# Fitting a nanobody to the loops of SSL2

Let's begin with the surface our binder covers. It belongs to STRICTOSIDINE SYNTHASE-LIKE 2 (SSL2) from Arabidopsis thaliana and consists mostly of loops, with a few strand residues among them. Aromatic, polar and charged side chains all lie within reach.

Here is the target: EGPKHGGESMLTVQIPDFRLIPTTGALGPESFVFDFFGDGPYTGLSDGRIVKWLANESRWIDFAVTTSAREGCEGPHEHQRTEHVCGRPLGLAFDKSTGDLYIADAYMGLLKVGPTGGVATQVLPRELNEALRFTNSLDINPRTGVVYFTDSSSVYQRRNYIGAMMSGDKTGRLMKYDNTKQVTTLLSNLAFVNGVALSQNGDYLLVVETAMCRILRYWLNETSVKSQSHDNYEIFAEGLPGFPDNIKRSPRGGFWVGLNTKHSKLTKFAMSNAWLGRAALGLPVDWMKVHSVWARYNGNGMAVRLSEDSGVILEVFEGKNENKWISISEVEEKDGTLWVGSVNTPFAGMYKI

And here is the starting nanobody: QVQLVETGGGLVQPGGSLRLSCTASGFTFDDYAMSWVRQAPGKGLEWLSGISGNSGSISYADSVKGRFTISRDNAKNTLYLQMNSLQPDDTAVYFCAKDSYYDFWSGYLDYWGQGTQVTVSS

Predicted starting complex, target first:
């Protein structure tokens, strides 16, 4: 019976043909995008640069920066301490009609830069852009040019992301920006909203809530409402095996979701209860160290490809031994290749499937 | 006080070899992954190789795979990089860096040495 396994579609992918591609001068190639000529990928780094991969020369070139204030940003130092000055580009998307690259910079807001690169400039009026405390991800409708983007918290900046994860904060928002230069909030009260991805036909968005370990589907037209809620959304996937980060459409169907460290029911319960998280934040504990130990004991970072229709896991990417990833922020699939990113590694993964 | 001191740089002819050393102090060396990173003149930093605390995981950038070998001697608190078949493109300042985590793939490089110059020229 050939189709017997249709209900159990979870597959572990082992990919022996791979390269670890060092990033030039910085860490954290956490997201990837290709331009509409198929060139790239482009990725944002810990020093505020956006770099472009030149496949024919096997090297990165500088493409853009998210701030003109570059003194002290590059070179060997603790980049995490300078991100708020130098910028930290997290989300990238091209506008098909102009060739402009739009950038969700954690500290500098929603930016864009022309197809030849340079210093990115603010897209939104200053007042609206400054209200973005933790700009994380975006996607653009290639037909309409509408920009969909997320602000993970209006309280906690990226440098204080532990607060966004543990305090019970629900100030995350999903927004859109169109050619009328108006910003419209599509969803509010989100818990550490992270990645956003537009459906193939542009009829819905998938939106990651990292702190809730779930993904919502937001319908973009009113005739597609599937729930009795006051908002135009439903739960697309929940019970994920790790904390979801970015989400990207796969050309083979479905969506890749990067999962930072695996979690247990206990860690999920603690993160879902504000008083427990607040109490934990008050302890003299290095929660990053605790997280690192937990990740070592309970396994690696991973990525999953979810079915477009049902949200069930179709594939699992998880490295072993020399390919071990403690956290994965994104998988960008293009032309039989998976580009794998993380927030802190000095390299990107390039896996041929 | 964490301290990393690189030695072993110098001038070498194309096709030659060098062995770099990095002596660590101020932390429990065995508990942390270590990496080598280089910076060519006018270029940004390029990660070359990483090794886990017990040497159980080792990885190389494509640009040096097959030519460079990372190793560590935990008894001497020393990290090594054996560089063979050196070419002019390998001219750079080479830095030793400590990872904040046991495995180099998931940590952050939190402390860096001052670097040692390697020059490959005929």
């Amino acid at each position: 019976e050939g189709p017997k396994h249709g209900g159990e579609s979870m597959l572990t992918v082992q990919i022996p043909d791979f390269r670890l591609i060092p990033t030039t001068g910085a860490l954290g190639p956490e997201s990837f995008v290709f331009d509409f000529f198929g060139d790239g990928p482009y990725t944002g780094l810990s020093d505020g640069r956006i770099v472009k991969w030149l496949a024919n020369e096997s090297r990165w070139i500088d493409f853009a920066v998210t701030t003109s204030a570059r003194e002290g940003c590059e070179g060997p130092h603790e980049h995490q301490r300078t991100e708020h000055v130098c910028g930290r580009p997290l989300g990238l998307a091209f506008d098909k009609s102009t060739g402009d690259l739009y950038i969700a910079d954690a500290y500098m807001g929603l930016l864009k830069v022309g197809p030849t690169g340079g210093v990115a400039t603010q897209v939104l009026p200053r007042e609206l852009n400054e209200a973005l405390r933790f700009t994380n991800s975006l996607d653009i409708n290639p037909r309409t040019g509408v920009v969909y983007f997320t602000d993970s918290s209006s309280v906690y900046q990226r440098r204080n992301y532990i607060g966004a994860m543990m305090s019970g904060d629900k100030t995350g928002r999903l927004m859109k920006y169109d050619n009328t230069k108006q910003v419209t909030t599509l969803l509010s009260n989100l818990a550490f909203v992270n990645g956003v991805a537009l459906s193939q036909n542009g009829d819905y968005l998938l939106v990651v809530e990292t702190a809730m370990c779930r993904i919502l589907r937001y319908w973009l037209n009113e005739t597609s409402v599937k729930s009795q809620s006051h908002d135009n959304y439903e739960i697309f996937a929940e019970g994920l095996p790790g904390f979801p980060d970015n989400i990207k459409r796969s050309p083979r169907g479905g969506f890749w979701v990067g999962l930072n460290t695996k979690h247990s029911k206990l860690t999920k319960f603690a993160m879902s209860n504000a008083w427990l998280g607040r109490a934990a934040l008050g302890l003299p504990v290095d929660w990053m160290k605790v997280h690192s130990v937990w990740a070592r004991y309970n396994g690696n970072g991973m990525a999953v490809r979810l079915s477009e229709d049902s949200g069930v896991i179709l594939e699992v990417f998880e490295g072993k031994n020399e390919n071990k990833w403690i956290s994965i922020s994104e998988v960008e699939e293009k032309d039989g290749t998976l580009w794998v990113g993380s927030v802190n590694t000095p390299f990107a993964g390039m896996y041929k499937i | 006080q964490v301290q990393l001191v690189e030695t072993g740089g110098g001038l070498v002819q194309p096709g030659g070899s060098l062995r770099l050393s990095c002596t660590a102090s101020g932390f429990t060396f065995d508990d942390y992954a270590m990496s080598w990173v280089r910076q060519a003149p006018g270029k940004g930093l390029e990660w070359l190789s990483g090794i886990s605390g017990n040497s159980g995981s080792i990885s190389y950038a494509d640009s040096v795979k097959g030519r460079f070998t990372i190793s560590r001697d935990n008894a001497k608190n020393t990290l090594y990089l054996q560089m063979n078949s050196l070419q002019p493109d390998d001219t750079a300042v080479y830095f030793c860096a400590k990872d904040s985590y046991y495995d180099f793939w998931s940590g952050y490089l939190d402390y860096w040495g001052q670097g040692t110059q390697v020059t490959v020229s005929s």

Numbering runs sequentially along each chain and follows no antibody scheme. Every structure and binding outcome here is a computer prediction, and none is measured. We compare each candidate with the baseline, the best design so far.

## W105Y and Y108Q

W105Y and Y108Q in the binder are expected to leave affinity as poor as before. Both shrink aromatic side chains in CDR3, the third binding loop. Neither design has a reliable position on the target, so we have no contacts to interpret, and the baseline stays.

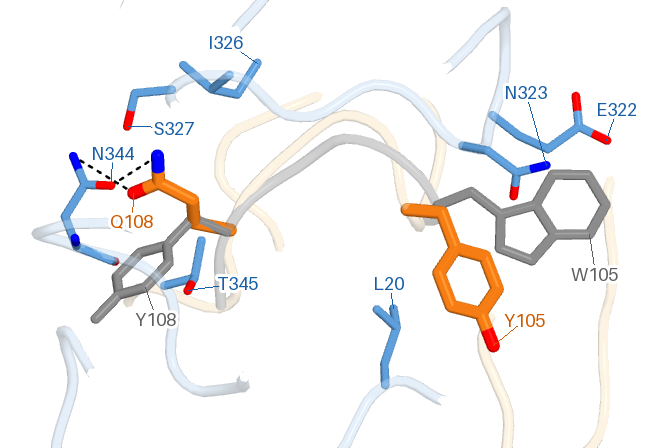
W105Y and Y108Q near target Ile326 and Asn344, with the old binder superimposed on the new pose, old side chains gray, new ones orange and target residues blue. In every panel, a dashed line is a polar contact in that particular model; the text counts only contacts that most of the models share.

## S35N and L109M

According to the prediction, S35N and L109M make the binder no better or worse at holding SSL2. CDR1 gains an amide, and CDR3 trades a branched side chain for a flexible one. Placement remains uncertain, but this candidate becomes the baseline despite the tie.

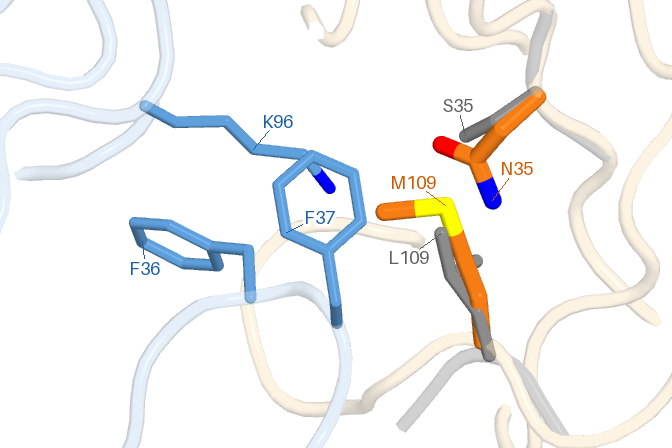
S35N and L109M with target Phe36, Phe37 and Lys96, the old binder overlaid on the new pose.

## Q117L

If we make Q117L, the binder is predicted to bind just as poorly. A polar framework residue turns hydrophobic, the complex remains ill defined, and we leave the mutation behind.

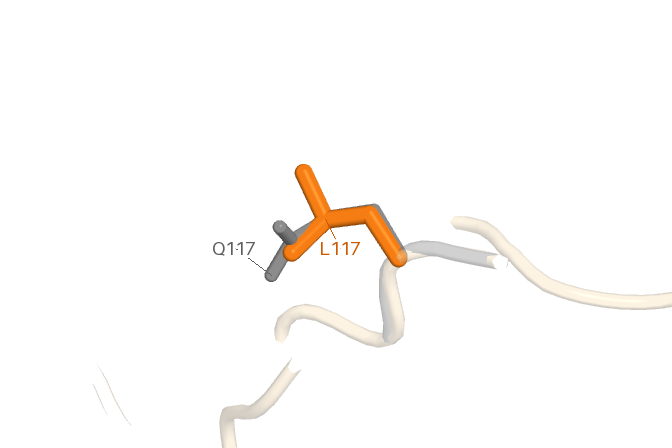
Q117L in an overlay of both binders, with no target residue close enough to draw.

## Y101T and M109L

The Y101T, M109L variant probably binds about as poorly as the baseline, says the model. It removes a CDR3 ring and restores the original leucine, again without a trustworthy placement. We keep neither mutation.

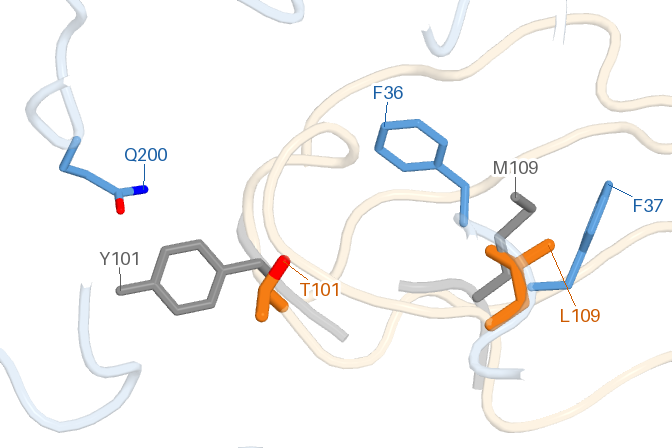
Y101T and M109L with target Phe36, Phe37 and Gln200.

## D89E and Y102S

With D89E and Y102S introduced, predicted affinity rises, and we have a new baseline. The binder now settles into a defined position, yet neither its framework Glu89 nor its CDR3 Ser102 touches SSL2 consistently. Their contacts therefore don't explain the gain. Perhaps losing a bulky ring lets CDR3 rearrange, but we cannot credit either mutation alone.

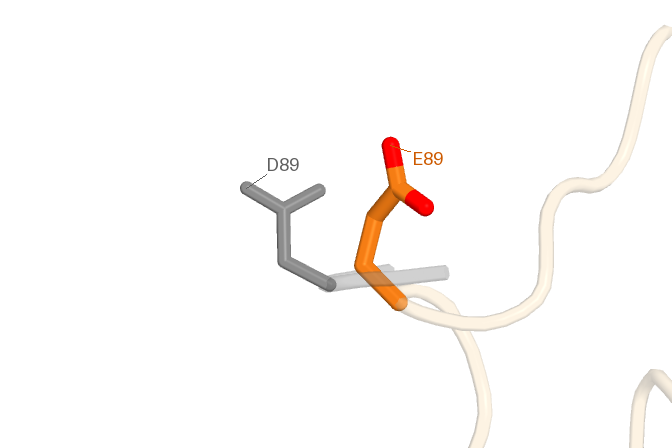
D89E, with no target residue near enough to show.

## W105Y and S106W

Together, W105Y and S106W are expected to lower affinity. In the baseline, binder Trp105 rests against target Pro142 and Arg143, while its neighbour Ser106 grazes target Gln200 and Arg249. Shrinking one side chain and enlarging the next leaves the binder without a reliable position. This stretch of CDR3 seems sensitive to where its bulk sits, and the baseline stands.

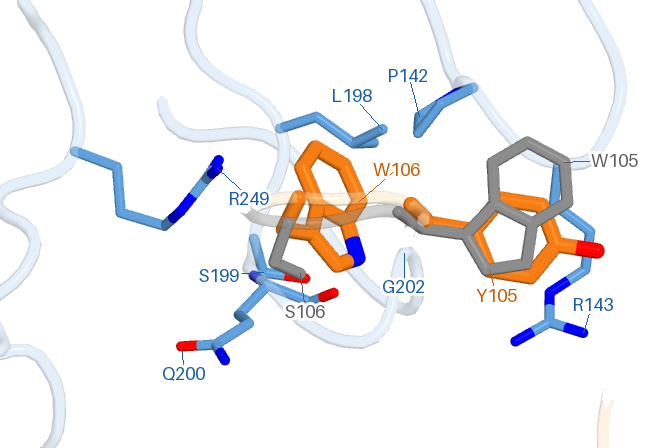
W105Y and S106W among target Pro142, Arg143, Gln200 and Arg249.

## W47F and W105Y

The prediction is that W47F and W105Y make the binder far worse at holding SSL2. Framework Trp47 lies against target Phe37, Lys96 and Ser97, and binder Trp105 against target Pro142 and Arg143. With both rings smaller, the defined placement disappears. Lost packing surface is a plausible cause, though we cannot divide the blame, and we discard both.

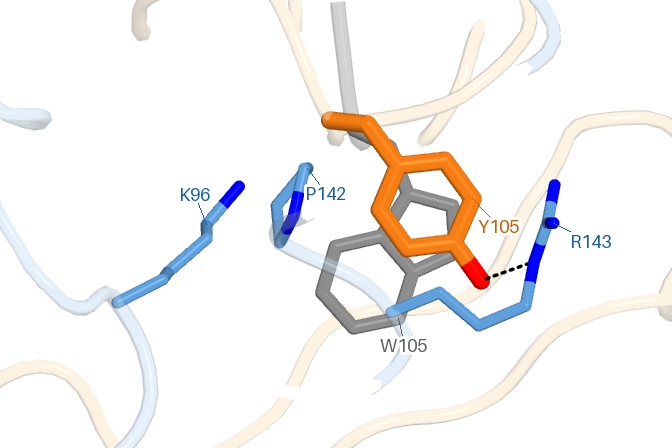
W105Y with target Lys96, Pro142 and Arg143.

## S106W

If we make S106W alone, the binder is predicted to bind far less strongly. Its small serine only brushes target Gln200 and Arg249, yet with tryptophan there, no dependable complex forms in the model. A light contact, it seems, need not mean room to spare. Ser106 stays.

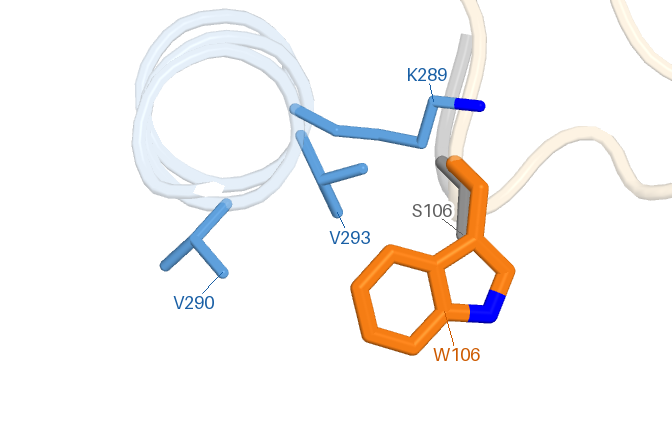
S106W near target Lys289, Val290 and Val293, the old binder superimposed on the new pose.

## E89D and M109L

The E89D, M109L variant probably binds far worse, going by the calculation. Both mutations restore starting residues, and the placement becomes uncertain again. Binder Glu89 has no stable contact to lose. Binder Met109, however, nestles against target Phe36 and Phe37, with a hydrogen bond between its backbone and that of Phe36. Flexible methionine may fit those rings better than branched leucine, though this pair doesn't isolate it. We keep the baseline.

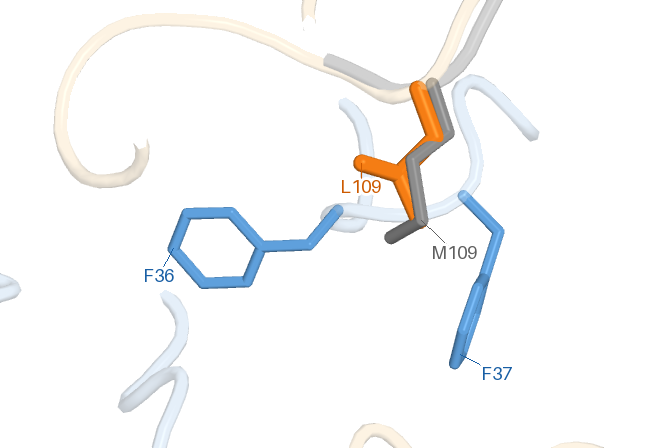
M109L beside target Phe36 and Phe37.

## G50E and A61P

With G50E and A61P in place, computed affinity rises, and both carry forward. In CDR2, Gly50 has no lasting contact with SSL2, whereas Glu50 forms salt bridges with target Lys96 and Arg143. Framework position 61 only skims target Ser97, whether as alanine or proline.

The binder also shifts. Its Tyr101 now meets target Pro251, its Trp105 gains target Asn141 and Gln200, and its Phe104 backbone loses a hydrogen bond to target Lys96. Setting a negative charge against basic side chains is the likeliest explanation for the gain, but proline's stiffening of the backbone may contribute.

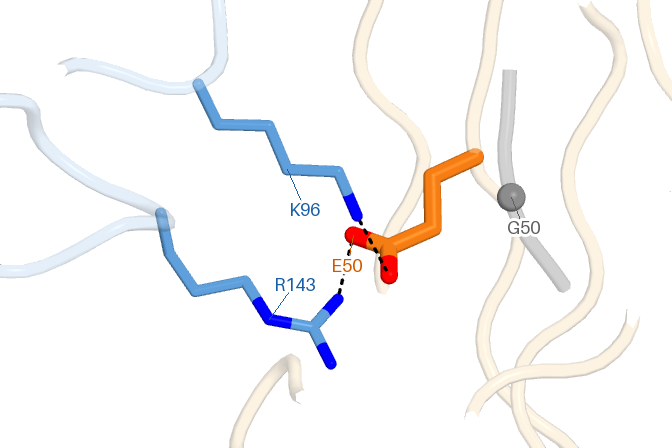
G50E with target Lys96 and Arg143.

## W105Y

W105Y by itself is expected to lower affinity slightly. Binder Trp105 now spreads across target Asn141, Pro142, Leu198, Gln200, Asn201 and Gly202. Tyrosine covers a smaller patch, Pro142, Arg143 and Gln200, and hydrogen bonds to Arg143.

Elsewhere, binder Ser59 and Asp103 gain hydrogen bonds to target Arg143 and Gln200 respectively, while binder Trp47 leaves target Phe37. The new bonds may partly repay the lost packing, but we keep tryptophan.

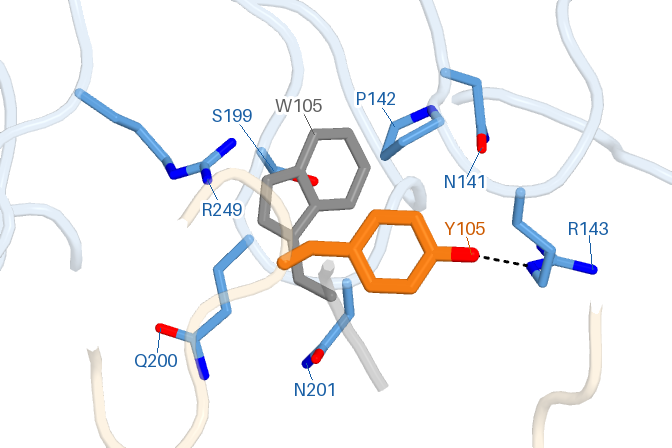
W105Y among target Asn141, Pro142, Arg143 and Gln200.

## S106W on the Glu50, Pro61 baseline

According to the model, S106W makes this baseline worse at holding SSL2. Binder Ser106 now hydrogen bonds to target Lys96 and sits against Pro142. Tryptophan gives up that bond, touches target Ile140, Asn141, Pro142, Leu198, Gln200 and Arg249, and bonds to the backbone of Ser199 and Gln200.

But look next door: binder Trp105 loses target Asn141, Gln200 and Gly202. The tryptophans appear to compete for the same surface, so one residue's extra contacts can mislead us. We retain serine.

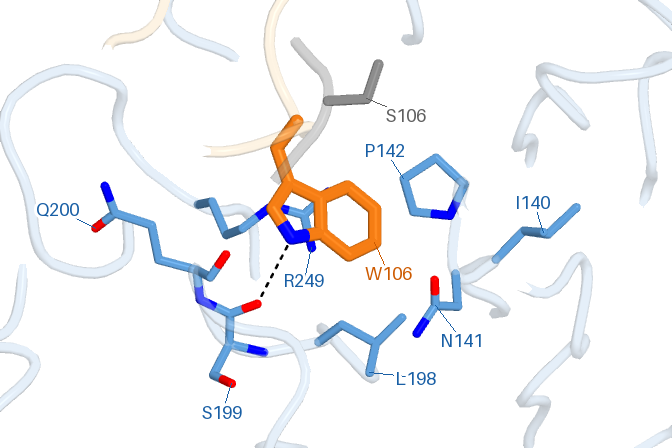
S106W with target Ile140, Pro142, Ser199 and Gln200.

## M109Y

If we introduce M109Y, binding is predicted to be far weaker. The binder's methionine fits against target Phe36 and Phe37 alongside its backbone hydrogen bond, but with tyrosine we lose any credible placement. Although aromatic rings often pair well, this spot may require a slender, adaptable side chain, which would also fit the leucine result. Met109 stays.

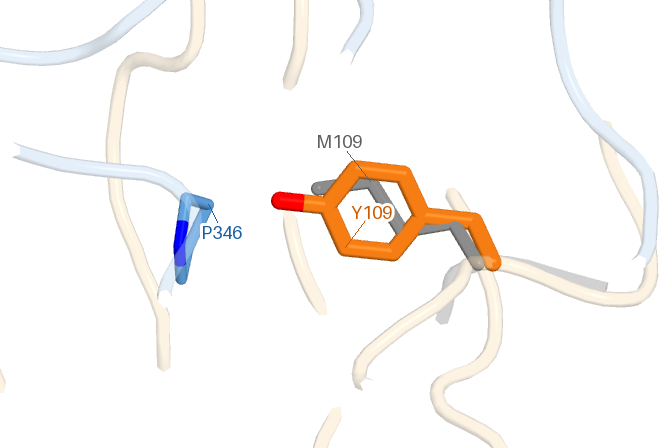
M109Y near target Pro346, the old binder overlaid on the new pose.

## W105S

The W105S variant probably binds worse, by this prediction. Of the broad target patch under tryptophan, serine reaches only Gln200, and a new hydrogen bond from binder Ser106 to target Arg249 apparently cannot compensate. Since tyrosine costs a little and serine costs more, ring area seems to matter here. The baseline holds.

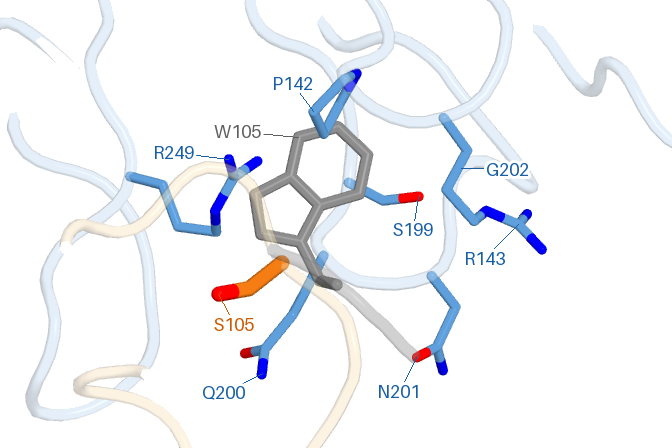
W105S with target Pro142, Gln200 and Arg249.

## L48V, S59T and Y108S

With L48V, S59T and Y108S introduced, modelled affinity falls sharply, and the binder's position becomes unreliable. Framework Leu48 and CDR2 Ser59 have no persistent contact with SSL2, whereas CDR3 Tyr108 lies against target Phe36, Gly38 and Lys334. Losing that ring is the natural suspect, though the other mutations could act indirectly. We keep none of them.

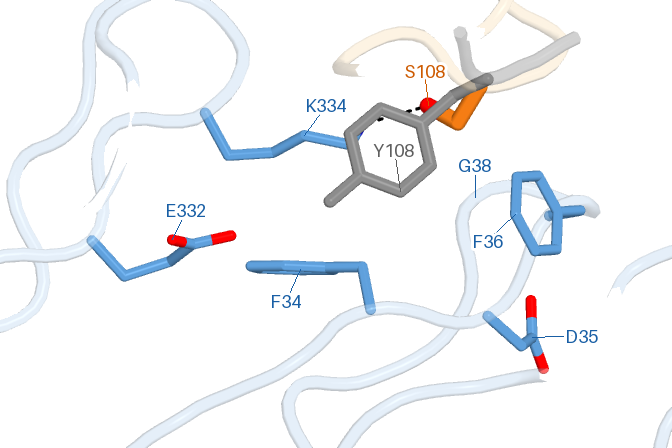
Y108S with target Phe36, Gly38 and Lys334.

## S35N, G50E, A61P, D89E, Y102S and L109M together

Our best design overall carries these six mutations: QVQLVETGGGLVQPGGSLRLSCTASGFTFDDYAMNWVRQAPGKGLEWLSEISGNSGSISYPDSVKGRFTISRDNAKNTLYLQMNSLQPEDTAVYFCAKDSYSDFWSGYMDYWGQGTQVTVSS

It is predicted to bind far better than the start, although its modelled interface is still weak.

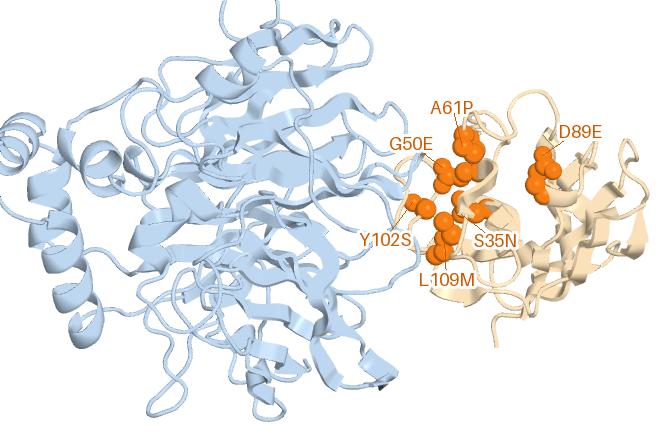
The whole final complex, with SSL2 pale blue, the binder pale orange and side chains that differ from the start as orange spheres.

So what does SSL2 want from a binder? Around target Phe36 and Phe37, the predictions favor a close hydrophobic fit. Binder Met109 meets both rings, aromatic Tyr108 meets Phe36, and framework Val37, Leu45, Trp47 and Trp112 gather around Phe37.

At target Lys96 and Arg143, they favor acidic and polar partners. Binder Glu50 bridges both, Asn35 and Ser106 hydrogen bond to the lysine, and the Phe104 backbone bonds to the arginine. Across target Pro142 and the Gln200 loop, they favor a broad ring at binder position 105, with tryptophan the best of those tried, and a small neighbour at 106.

The predictions argue against shrinking binder position 105, crowding 106 or putting tyrosine at 109. Less certainly, because those mutations come in groups, they also argue against leucine at 109 and against trimming Trp47 or Tyr108.